Side-chain swaps in an antibody Fv directed at a YcgL domain

The target is the YcgL domain-containing protein HKM22_01485, from Gammaproteobacteria: MHCAIYRGSLKPESFLYIEFLDDFTRVPEALIKMFGELELLMELDLGSRSKLANADIDEVKRLLVEQGYYLQMPPDVNVPRI

The starting Fv is: VH: QVQLQESGPGLVKPSETLSLTCTVSGFSISFRPWHWVRQAPGKGLEWLGVIYFSGSTLYNTPFTSRLTISVDTSKNQFSLKLSSVTAADTAVYYCARSYNRSLDHWGQGTLVTVSS VL: EIVLTQSPDFQSVTPKEKVTITCRASQSVDSRLHWYQQKPDQSPKLLIKHSSTLHSGIPSRFSGSGSGTDFTLTINSLEAEDAATYYCQQGRSYPFTFGQGTKLEIK

Folding the sequences together gives this model.
């Protein structure tokens, strides 16, 4: 499974994964607007990897199939409340 | 506001290299894919290839050995080189921009004739 | 490679008539089918994107429909300036491919 990873000018610490280069048809319009101008960072073959540095590779694969995109949030949004 | 313009020699000899440049104004070349499409006189449209700002390229199968697409960010330009041309490569050549898999802006086109 | 076949190849039409052009794909392109207008000695112009979305600045007499393999471009009240060649294009898979074109002339 291949994917393309984008960064938006308005959300430089979040990343948008899509299945096919320049194919945003399955991405909600509001999410695209939130990112601003989308810049391609890299293409990745998920089938040749067992893990990703900052994401659960199995979750990425599942969401790419189910909804057509995966949103990687910056780590700070997941800071536990105590 | 976004404008694309092709430039280069209109006449190329057989076996030589066809070389064209597309100059982009009103938009940064970094933010969209850039394409070359050609049209032989009286014929339909033929997609040649695409380049992304990352340097990634994809070429139509018949052209994989002869076609090079490159980008020059300092000039906001991208270019086409087609080697070993024949009369079959005579066409109007268009540069174009895509968004979401459609070609939303096109250059005016430039005729390249391959002749002795 | 995905082959797109347009119908008809040529049509001579009277102003104010409704015109329908079809595009059939050799395999599913979902909704990733786009329509272009090319007037004589001009570059192509995007009319309809993603099967049915009117591109900015295009008159509302143009419309598109379909998904999968069968797509339609409709001009609801033809005007003289609509004399052109029309192309469909699929963006589902590289290489991008175009239909052979449909030439419309005005009687």
């Amino acid at each position: 499974m291949h994917c393309a990873i984008y960064r938006g000018s308005l959300k430089p610490e979040s990343f948008l994964y899509i299945e096919f280069l320049d194919d945003f048809t399955r991405v909600p319009e509001a999410l695209i607007k939130m990112f601003g101008e989308l810049e391609l960072l890299m293409e990745l073959d998920l089938g040749s990897r067992s893990k990703l540095a900052n994401a659960d590779i199995d979750e990425v694969k599942r969401l790419l199939v189910e909804q057509g995109y995966y949103l990687q949030m910056p780590p700070d949004v997941n800071v536990p409340r105590i | 506001q976004v404008q694309l313009q092709e430039s280069g020699p209109g006449l190329v000899k057989p076996s030589e290299t066809l070389s064209l440049t597309c100059t982009v104004s009103g938009f940064s070349i970094s933010f969209r894919p850039w394409h070359w499409v050609r049209q032989a006189p009286g014929k339909g449209l033929e997609w040649l290839g695409v380049i992304y700002f990352s340097g990634s390229t994809l070429y139509n199968t018949p052209f994989t050995s002869r076609l090079t697409i490159s980008v020059d960010t300092s000039k906001n330009q991208f270019s086409l080189k087609l080697s070993s041309v024949t009369a079959a490569d005579t066409a109007v050549y268009y540069c174009a921009r895509s968004y979401n898999r459609s070609l939303d802006h096109w250059g005016q086109g430039t005729l390249v004739t391959v002749s002795s | 490679e995905i082959v797109l076949t347009q119908s008809p190849d040529f049509q001579s039409v009277t102003p104010k008539e409704k015109v329908t052009i079809t595009c059939r794909a050799s395999q599913s392109v979902d909704s990733r089918l786009h329509w272009y207008q090319q007037k004589p000695d001009q570059s192509p112009k995007l009319l309809i994107k993603h099967s049915s979305t009117l591109h900015s600045g295009i008159p509302s007499r143009f419309s598109g429909s379909g998904s999968g393999t069968d797509f339609t471009l409709t001009i609801n009240s033809l005007e003289a300036e609509d004399a052109a060649t029309y192309y469909c294009q699929q963006g589902r898979s590289y290489p991008f491919t175009f239909g052979q074109g449909t030439k419309l002339e005005i009687k």

The site combines a loop running from Phe20 to Thr25 with a largely strand segment from Glu37 to Glu43. Both mix acidic and hydrophobic side chains. Antibody residues are marked VH or VL, unmarked residues are the target's, and numbering is sequential along each chain. All structures and binding outcomes here come from computation, not experiment. Each round alters the parent, the best design so far.

Round 1 makes VH p.Ser56Asn + VL p.Arg92Val. The serine hydrogen-bonds to Glu43, and the arginine grazes Phe20. The pair is predicted to impair binding and is dropped. No reliable pose emerges to show which swap is responsible.

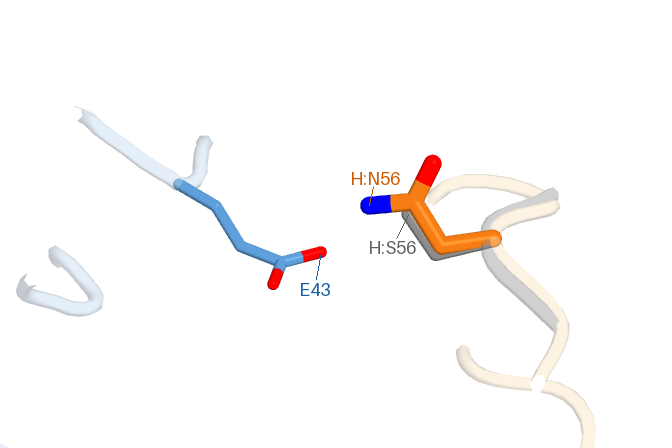
VH p.Ser56Asn is laid onto the parent's pose near Glu43, with the old side chain gray, the new one orange and the target blue. Dashes in these pictures mark polar contacts in a single prediction; the text counts only contacts that most of the models share.

Round 2 tests VH p.Tyr52Glu + VH p.Arg101Asn. The tyrosine lies against Leu21, Asp22 and Leu40, while the arginine hydrogen-bonds with Leu21 and Asp22 and touches Asp23. These swaps are predicted to destabilize the complex, so the parent stays. The new geometry is uncertain, but a carboxylate near Asp22 could be repelled.

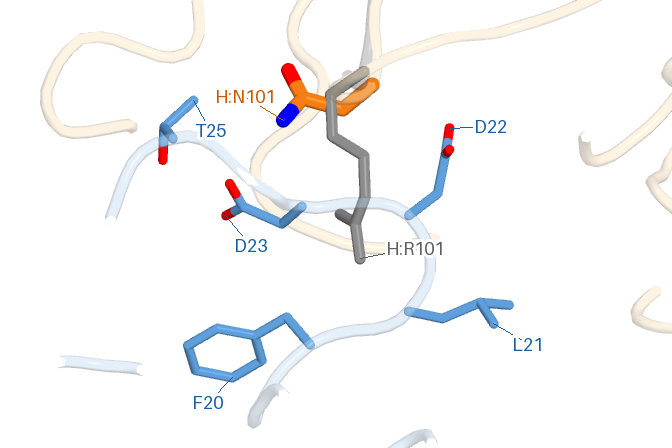
VH p.Arg101Asn is shown with Leu21, Asp22 and Asp23.

Round 3 introduces VH p.Phe31Met + VH p.Asn100Asp. The phenylalanine rests on Glu37; the asparagine hydrogen-bonds to Asp22 and the backbone of Phe24 and Thr25. The change is predicted to impair binding and is discarded. Adding negative charge beside an acidic loop is a plausible cause, though no dependable structure confirms it.

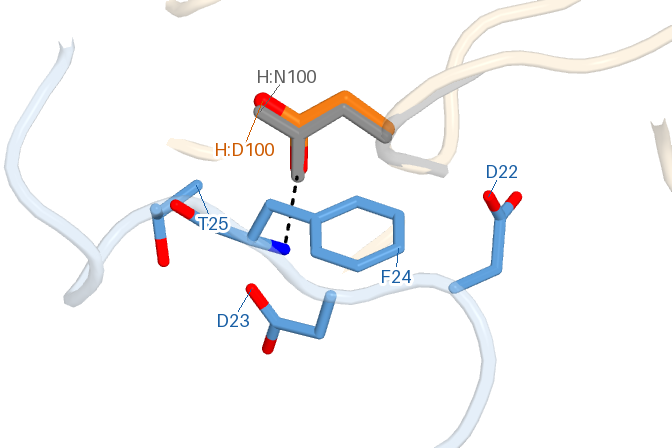
VH p.Asn100Asp appears beside the loop from Asp22 to Thr25.

Round 4 combines VH p.Tyr52Arg + VH p.Tyr99Phe. The first tyrosine contacts Leu21, Asp22 and Leu40, and the second meets Phe24. The combination is predicted to improve binding and becomes the parent. VH Arg52 keeps the Leu21 contact and forms a salt bridge with Asp22, while VH Phe99 touches Phe24 and Ile32. Asp22 trades a hydrogen bond with VH Ser98 for one with VL Tyr94, and VH Ser56 releases Glu43. Charge pairing, nonpolar packing or both may explain the gain.

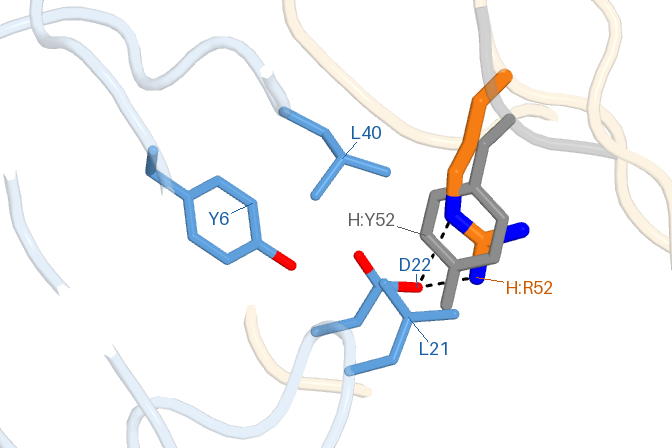
VH p.Tyr52Arg is drawn with Tyr6, Leu21, Asp22 and Leu40.

Round 5 makes VH p.Ser30Asn + VH p.Arg52Phe, replacing a serine that brushes Glu39 and the arginine paired with Asp22. Predicted binding is essentially unchanged, and the parent is retained. VH Asn30 stays peripheral, VH Phe52 lies against Leu21 and Leu40, and VH Ser98 regains Asp22. These contacts may offset the lost salt bridge.

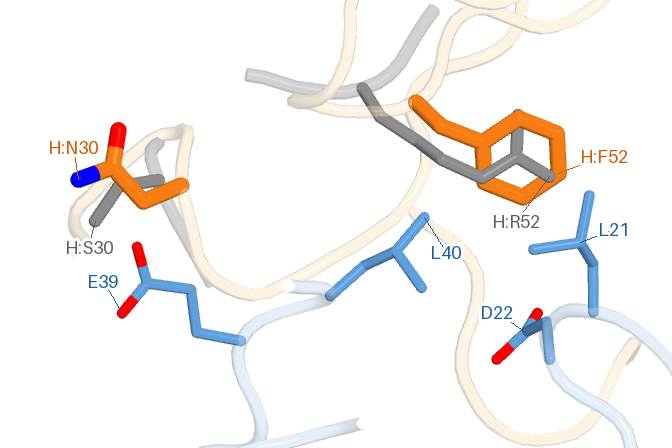
VH p.Ser30Asn + VH p.Arg52Phe are shown with Leu21, Asp22, Glu39 and Leu40.

Round 6 tries VH p.Ser30Thr + VL p.Arg32Val. The serine scarcely reaches Glu39, whereas the arginine forms a salt bridge with Asp23 and touches Thr25. The swaps are predicted to destabilize the complex and are set aside. The pose is unresolved, but removing the charged partner of Asp23 is a likely cost.

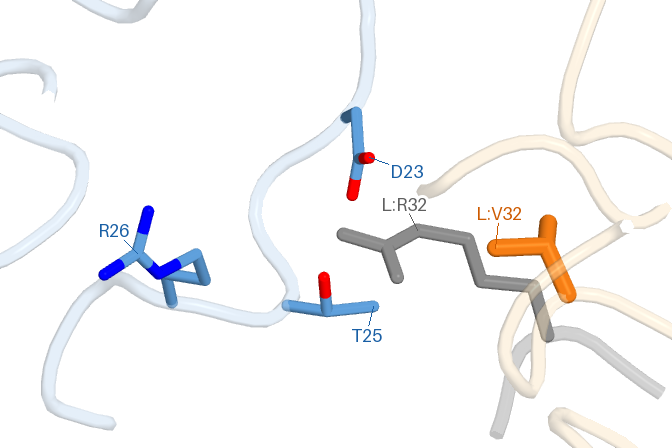
VL p.Arg32Val appears with Asp23, Thr25 and Arg26.

Round 7 introduces VH p.Leu58Asn + VH p.Asn100His. The leucine has no consistent target contact; the asparagine bonds to the backbone of Phe24 and Thr25. This pair is predicted to stabilize the complex and is carried forward. VH His100 preserves those bonds and spreads over Asp23, Phe24 and Thr25, while VH Asn58 finds no lasting partner. Elsewhere, VH Ser56 regains Glu43 and VL Arg32 hydrogen-bonds to Thr25. The ring's broader coverage may contribute.

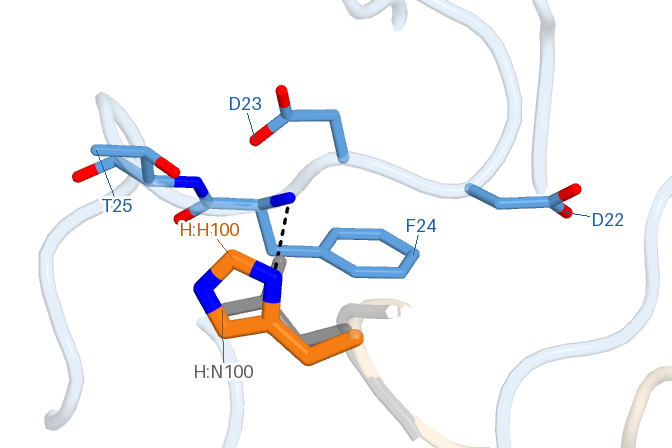
VH p.Asn100His is drawn against Asp22, Asp23, Phe24 and Thr25.

Round 8 tests VH p.Ser30Asn + VH p.Phe31Tyr. The serine skims Leu38 and Glu39, and the phenylalanine contacts Ser9, Glu37 and Glu39. The change is predicted to impair binding severely and is rejected. There is no trustworthy pose, but VH Asn30 seemed tolerated in round 5, casting suspicion on the tyrosine's added hydroxyl.

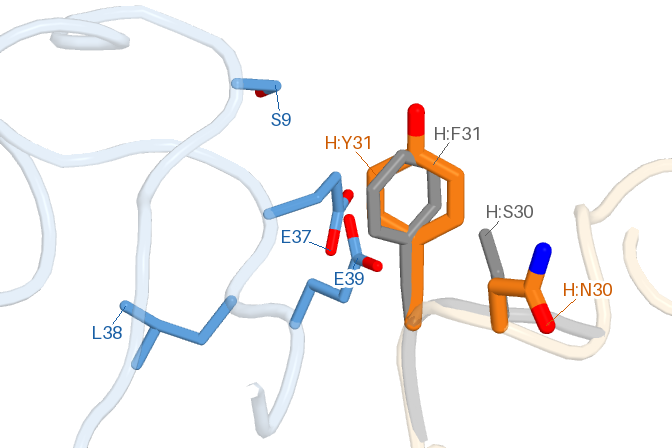
VH p.Ser30Asn + VH p.Phe31Tyr are laid onto the parent's pose near Ser9, Glu37, Leu38 and Glu39.

Round 9 makes VH p.Phe31Val + VH p.Phe99Leu. The first ring meets Ser9, Glu37 and Glu39, and the second meets Phe24. Replacing both is predicted to destabilize the complex greatly, so the parent stands. The variant cannot be placed reliably; its smaller side chains may leave those surfaces uncovered.

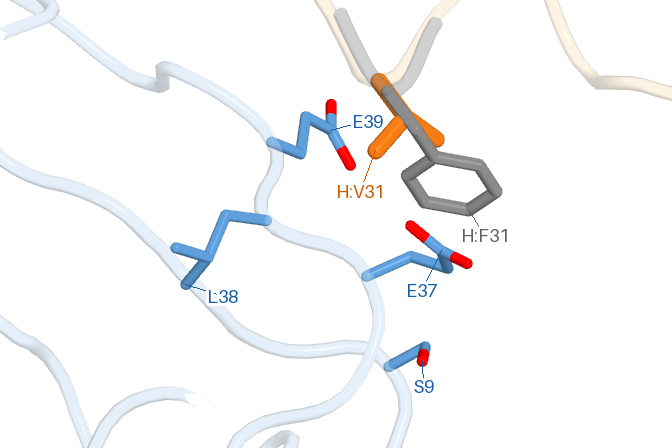
VH p.Phe31Val is overlaid on the parent's pose beside Ser9, Glu37, Leu38 and Glu39.

Round 10 combines VH p.Pro33Leu + VL p.Ser31Lys. The proline just reaches Asp22, and the serine has no regular partner. Together they are predicted to improve binding, giving a new parent. VH Leu33 settles against Leu21 and Asp22, and the pose shifts. VH Phe31 leaves Ser9 and Glu37 and forms a backbone-to-backbone hydrogen bond with Leu40, VH Arg32 bonds to the Leu38 backbone, and VH Arg52 pairs with Glu43. The leucine may favor this seating, although VL Lys31, without steady contacts, could add long-range attraction.

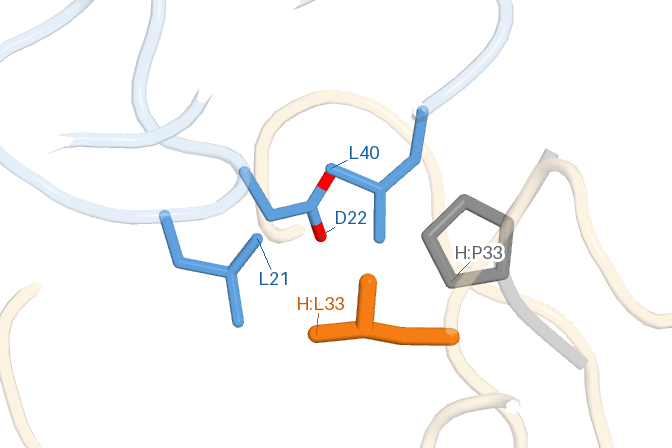
VH p.Pro33Leu is shown with Leu21, Asp22 and Leu40.

Round 11 applies VH p.Asn58Leu + VH p.His100Asn, reversing round 7. The asparagine has no stable contact, while the histidine spans Asp22 to Thr25. Predicted stability is about the same, and the parent is kept. VH Asn100 still bonds to Asp22 and the Phe24 backbone, suggesting that the ring is dispensable in this pose.

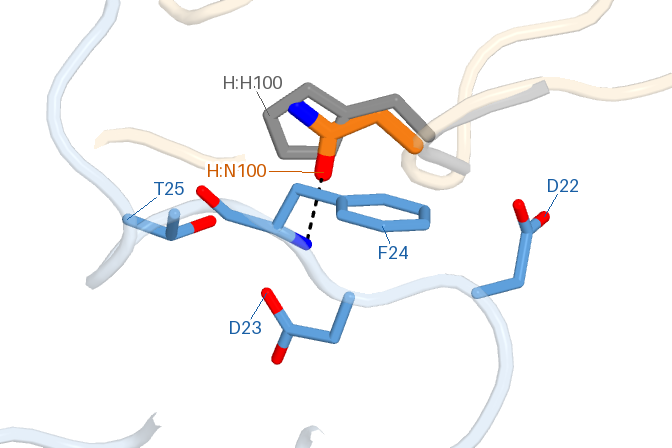
VH p.His100Asn appears beside Asp22, Asp23, Phe24 and Thr25.

Round 12 tries VH p.Phe31Leu + VH p.Phe99Leu. The first phenylalanine touches Glu39 and bonds to Leu40; the second lies against Phe24 and Leu38. These swaps are predicted to impair binding sharply and are dropped. In a shifted pose, VH Leu31 meets Glu37, VH Leu99 only grazes Asp22, and VH Arg32 loses Glu37 and Leu38. As in round 9, at least one aromatic ring seems important.

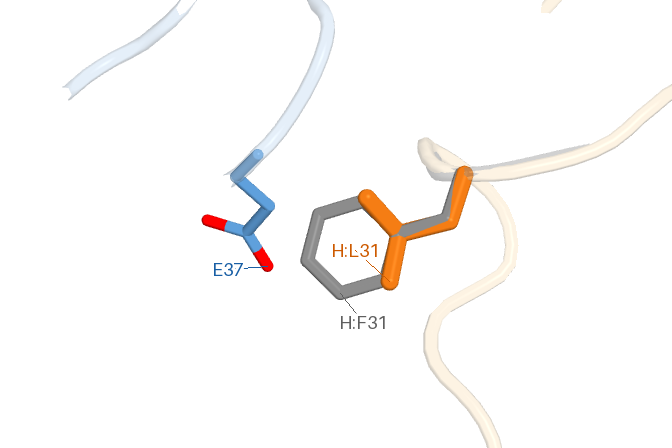
VH p.Phe31Leu is shown near Glu37, with the parent laid onto the new pose.

Round 13 introduces VH p.Leu33Gln + VH p.Phe53Tyr. The leucine contacts Leu21 and Asp22, and the phenylalanine covers Leu40 and Leu41. The pair is predicted to destabilize the complex strongly and is not kept. VH Gln33 retains only Asp22, VH Tyr53 merely brushes Glu39, and the pose moves, losing the polar bonds gained in round 10. Added polarity probably suits these target leucines poorly.

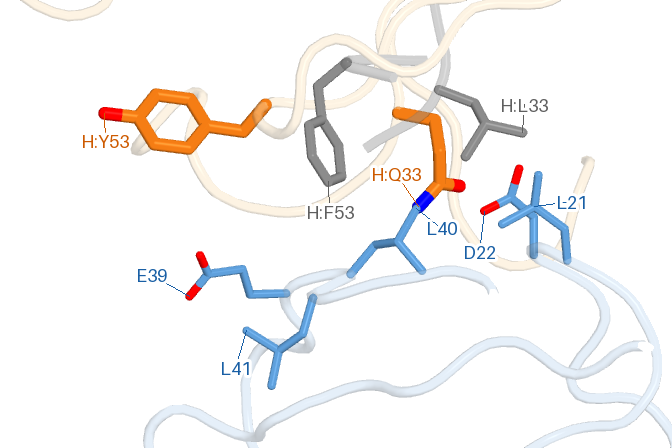
VH p.Leu33Gln + VH p.Phe53Tyr are drawn with Leu21, Asp22, Glu39, Leu40 and Leu41.

Round 14 makes VH p.His100Thr + VL p.Arg32Asn. Both old residues touch Asp23 and Thr25, and the histidine also bonds to Asp22 and Phe24. The change is predicted to impair binding greatly, leaving the parent in place. No clear pose results, but weakening two holds on one loop could account for the loss.

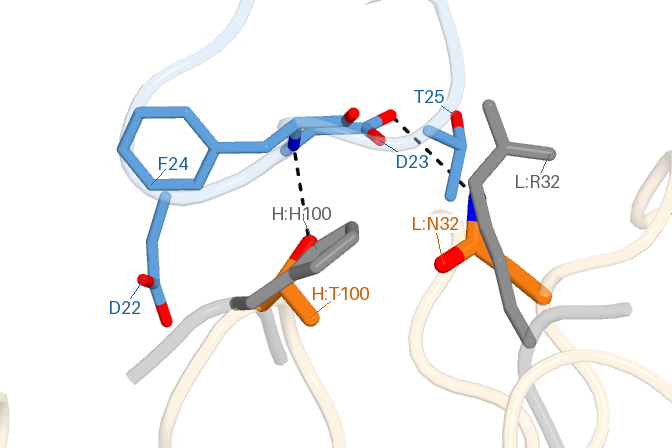
VH p.His100Thr + VL p.Arg32Asn appear with the loop from Asp22 to Thr25.

Round 15 tests VH p.Arg32Tyr + VH p.Arg52Leu. These arginines form salt bridges with Glu37 and Glu43, respectively. Their replacement is predicted to destabilize the complex severely and is rejected. The new contacts are uncertain. Lost charge pairing is a likely reason, although round 5 tolerated an uncharged ring at VH position 52 in an earlier parent.

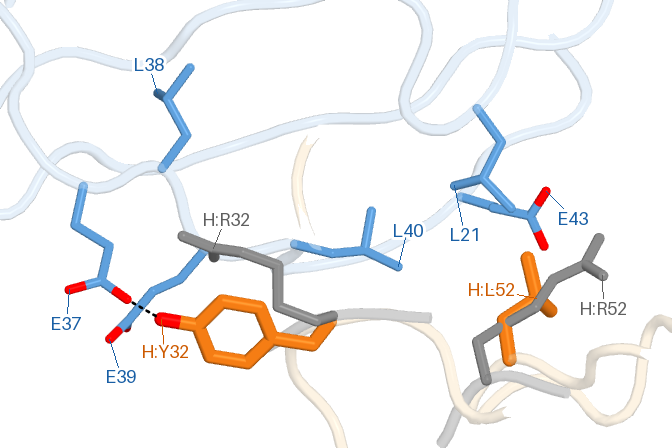
VH p.Arg32Tyr + VH p.Arg52Leu are shown with Leu21, Glu37 to Leu40, and Glu43.

Round 16 combines VH p.Leu33Pro + VH p.His100Asp. The leucine rests on Leu21 and Asp22, and the histidine lines Asp22 to Thr25. The swaps are predicted to impair binding and are discarded. VH Pro33 hardly reaches Asp22, the polar bonds from round 10 disappear, and VH Asp100 bonds to the loop backbone but sits close to Asp23. Lost packing and like-charge repulsion may both contribute.

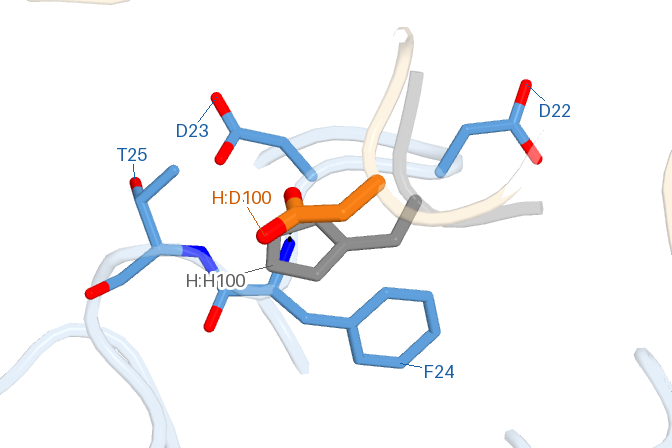
VH p.His100Asp is drawn with Asp22, Asp23, Phe24 and Thr25.

Round 17 tries VH p.Arg101Trp + VL p.Asp30Gln. The arginine hydrogen-bonds with Leu21 and Asp22 and touches Asp23; the aspartate has no persistent contact. This pair is predicted to destabilize the complex greatly and is dropped. No convincing pose is available, but a bulky, neutral indole may fit poorly against the acidic loop.

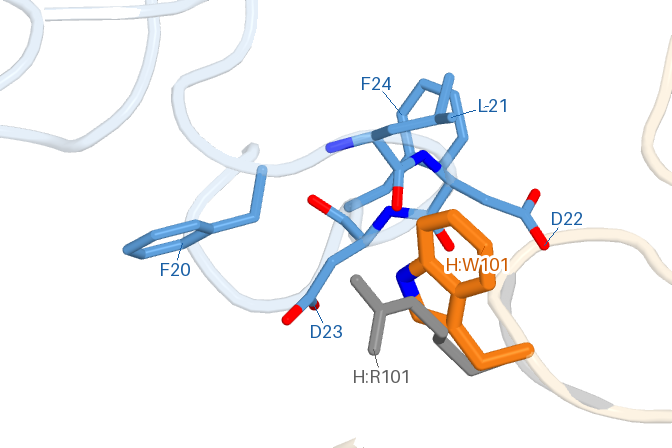
VH p.Arg101Trp is laid onto the parent's pose beside Phe20 to Phe24.

The best design overall is the parent established in round 10: VH: QVQLQESGPGLVKPSETLSLTCTVSGFSISFRLWHWVRQAPGKGLEWLGVIRFSGSTNYNTPFTSRLTISVDTSKNQFSLKLSSVTAADTAVYYCARSFHRSLDHWGQGTLVTVSS VL: EIVLTQSPDFQSVTPKEKVTITCRASQSVDKRLHWYQQKPDQSPKLLIKHSSTLHSGIPSRFSGSGSGTDFTLTINSLEAEDAATYYCQQGRSYPFTFGQGTKLEIK

It carries VH p.Pro33Leu + VH p.Tyr52Arg + VH p.Leu58Asn + VH p.Tyr99Phe + VH p.Asn100His + VL p.Ser31Lys. Together these are predicted to improve binding greatly over the start, with moderate confidence in the modelled interface.

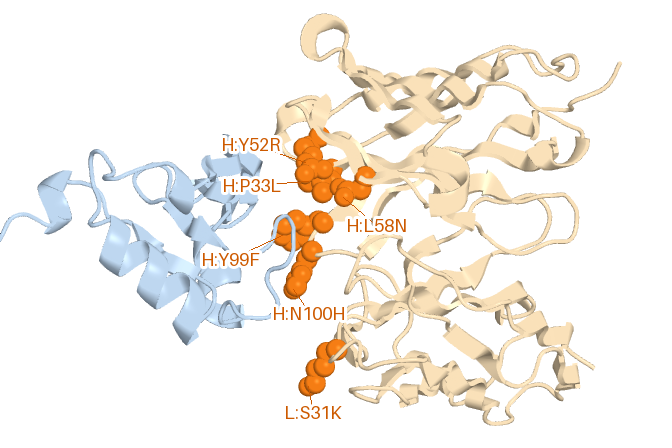
The final complex shows the target in pale blue and the Fv in pale orange, with side chains that differ from the start as orange spheres.

For this target, the predictions favor positive charges facing its acidic side chains: VH Arg32 at Glu37, VH Arg52 at Glu43, VL Arg32 at Asp23, and VH Arg101 along Leu21 to Asp23. They also favor nonpolar packing, with VH Leu33 on Leu21, VH Phe53 on Leu40 and Leu41, VH Phe99 on Phe24 and Leu38, and VH Phe31 alongside Glu39. Histidine or asparagine serves at VH position 100, bonding to the loop backbone, and phenylalanine appears workable at VH position 52 in an earlier pose.

The predictions disfavor acidic residues near Asp22 and Asp23, stripping away the interface arginines, shrinking the rings at VH positions 31 and 99 together, and adding polar groups against the target's leucines. Because every round pairs two swaps, each preference for a single position remains an inference.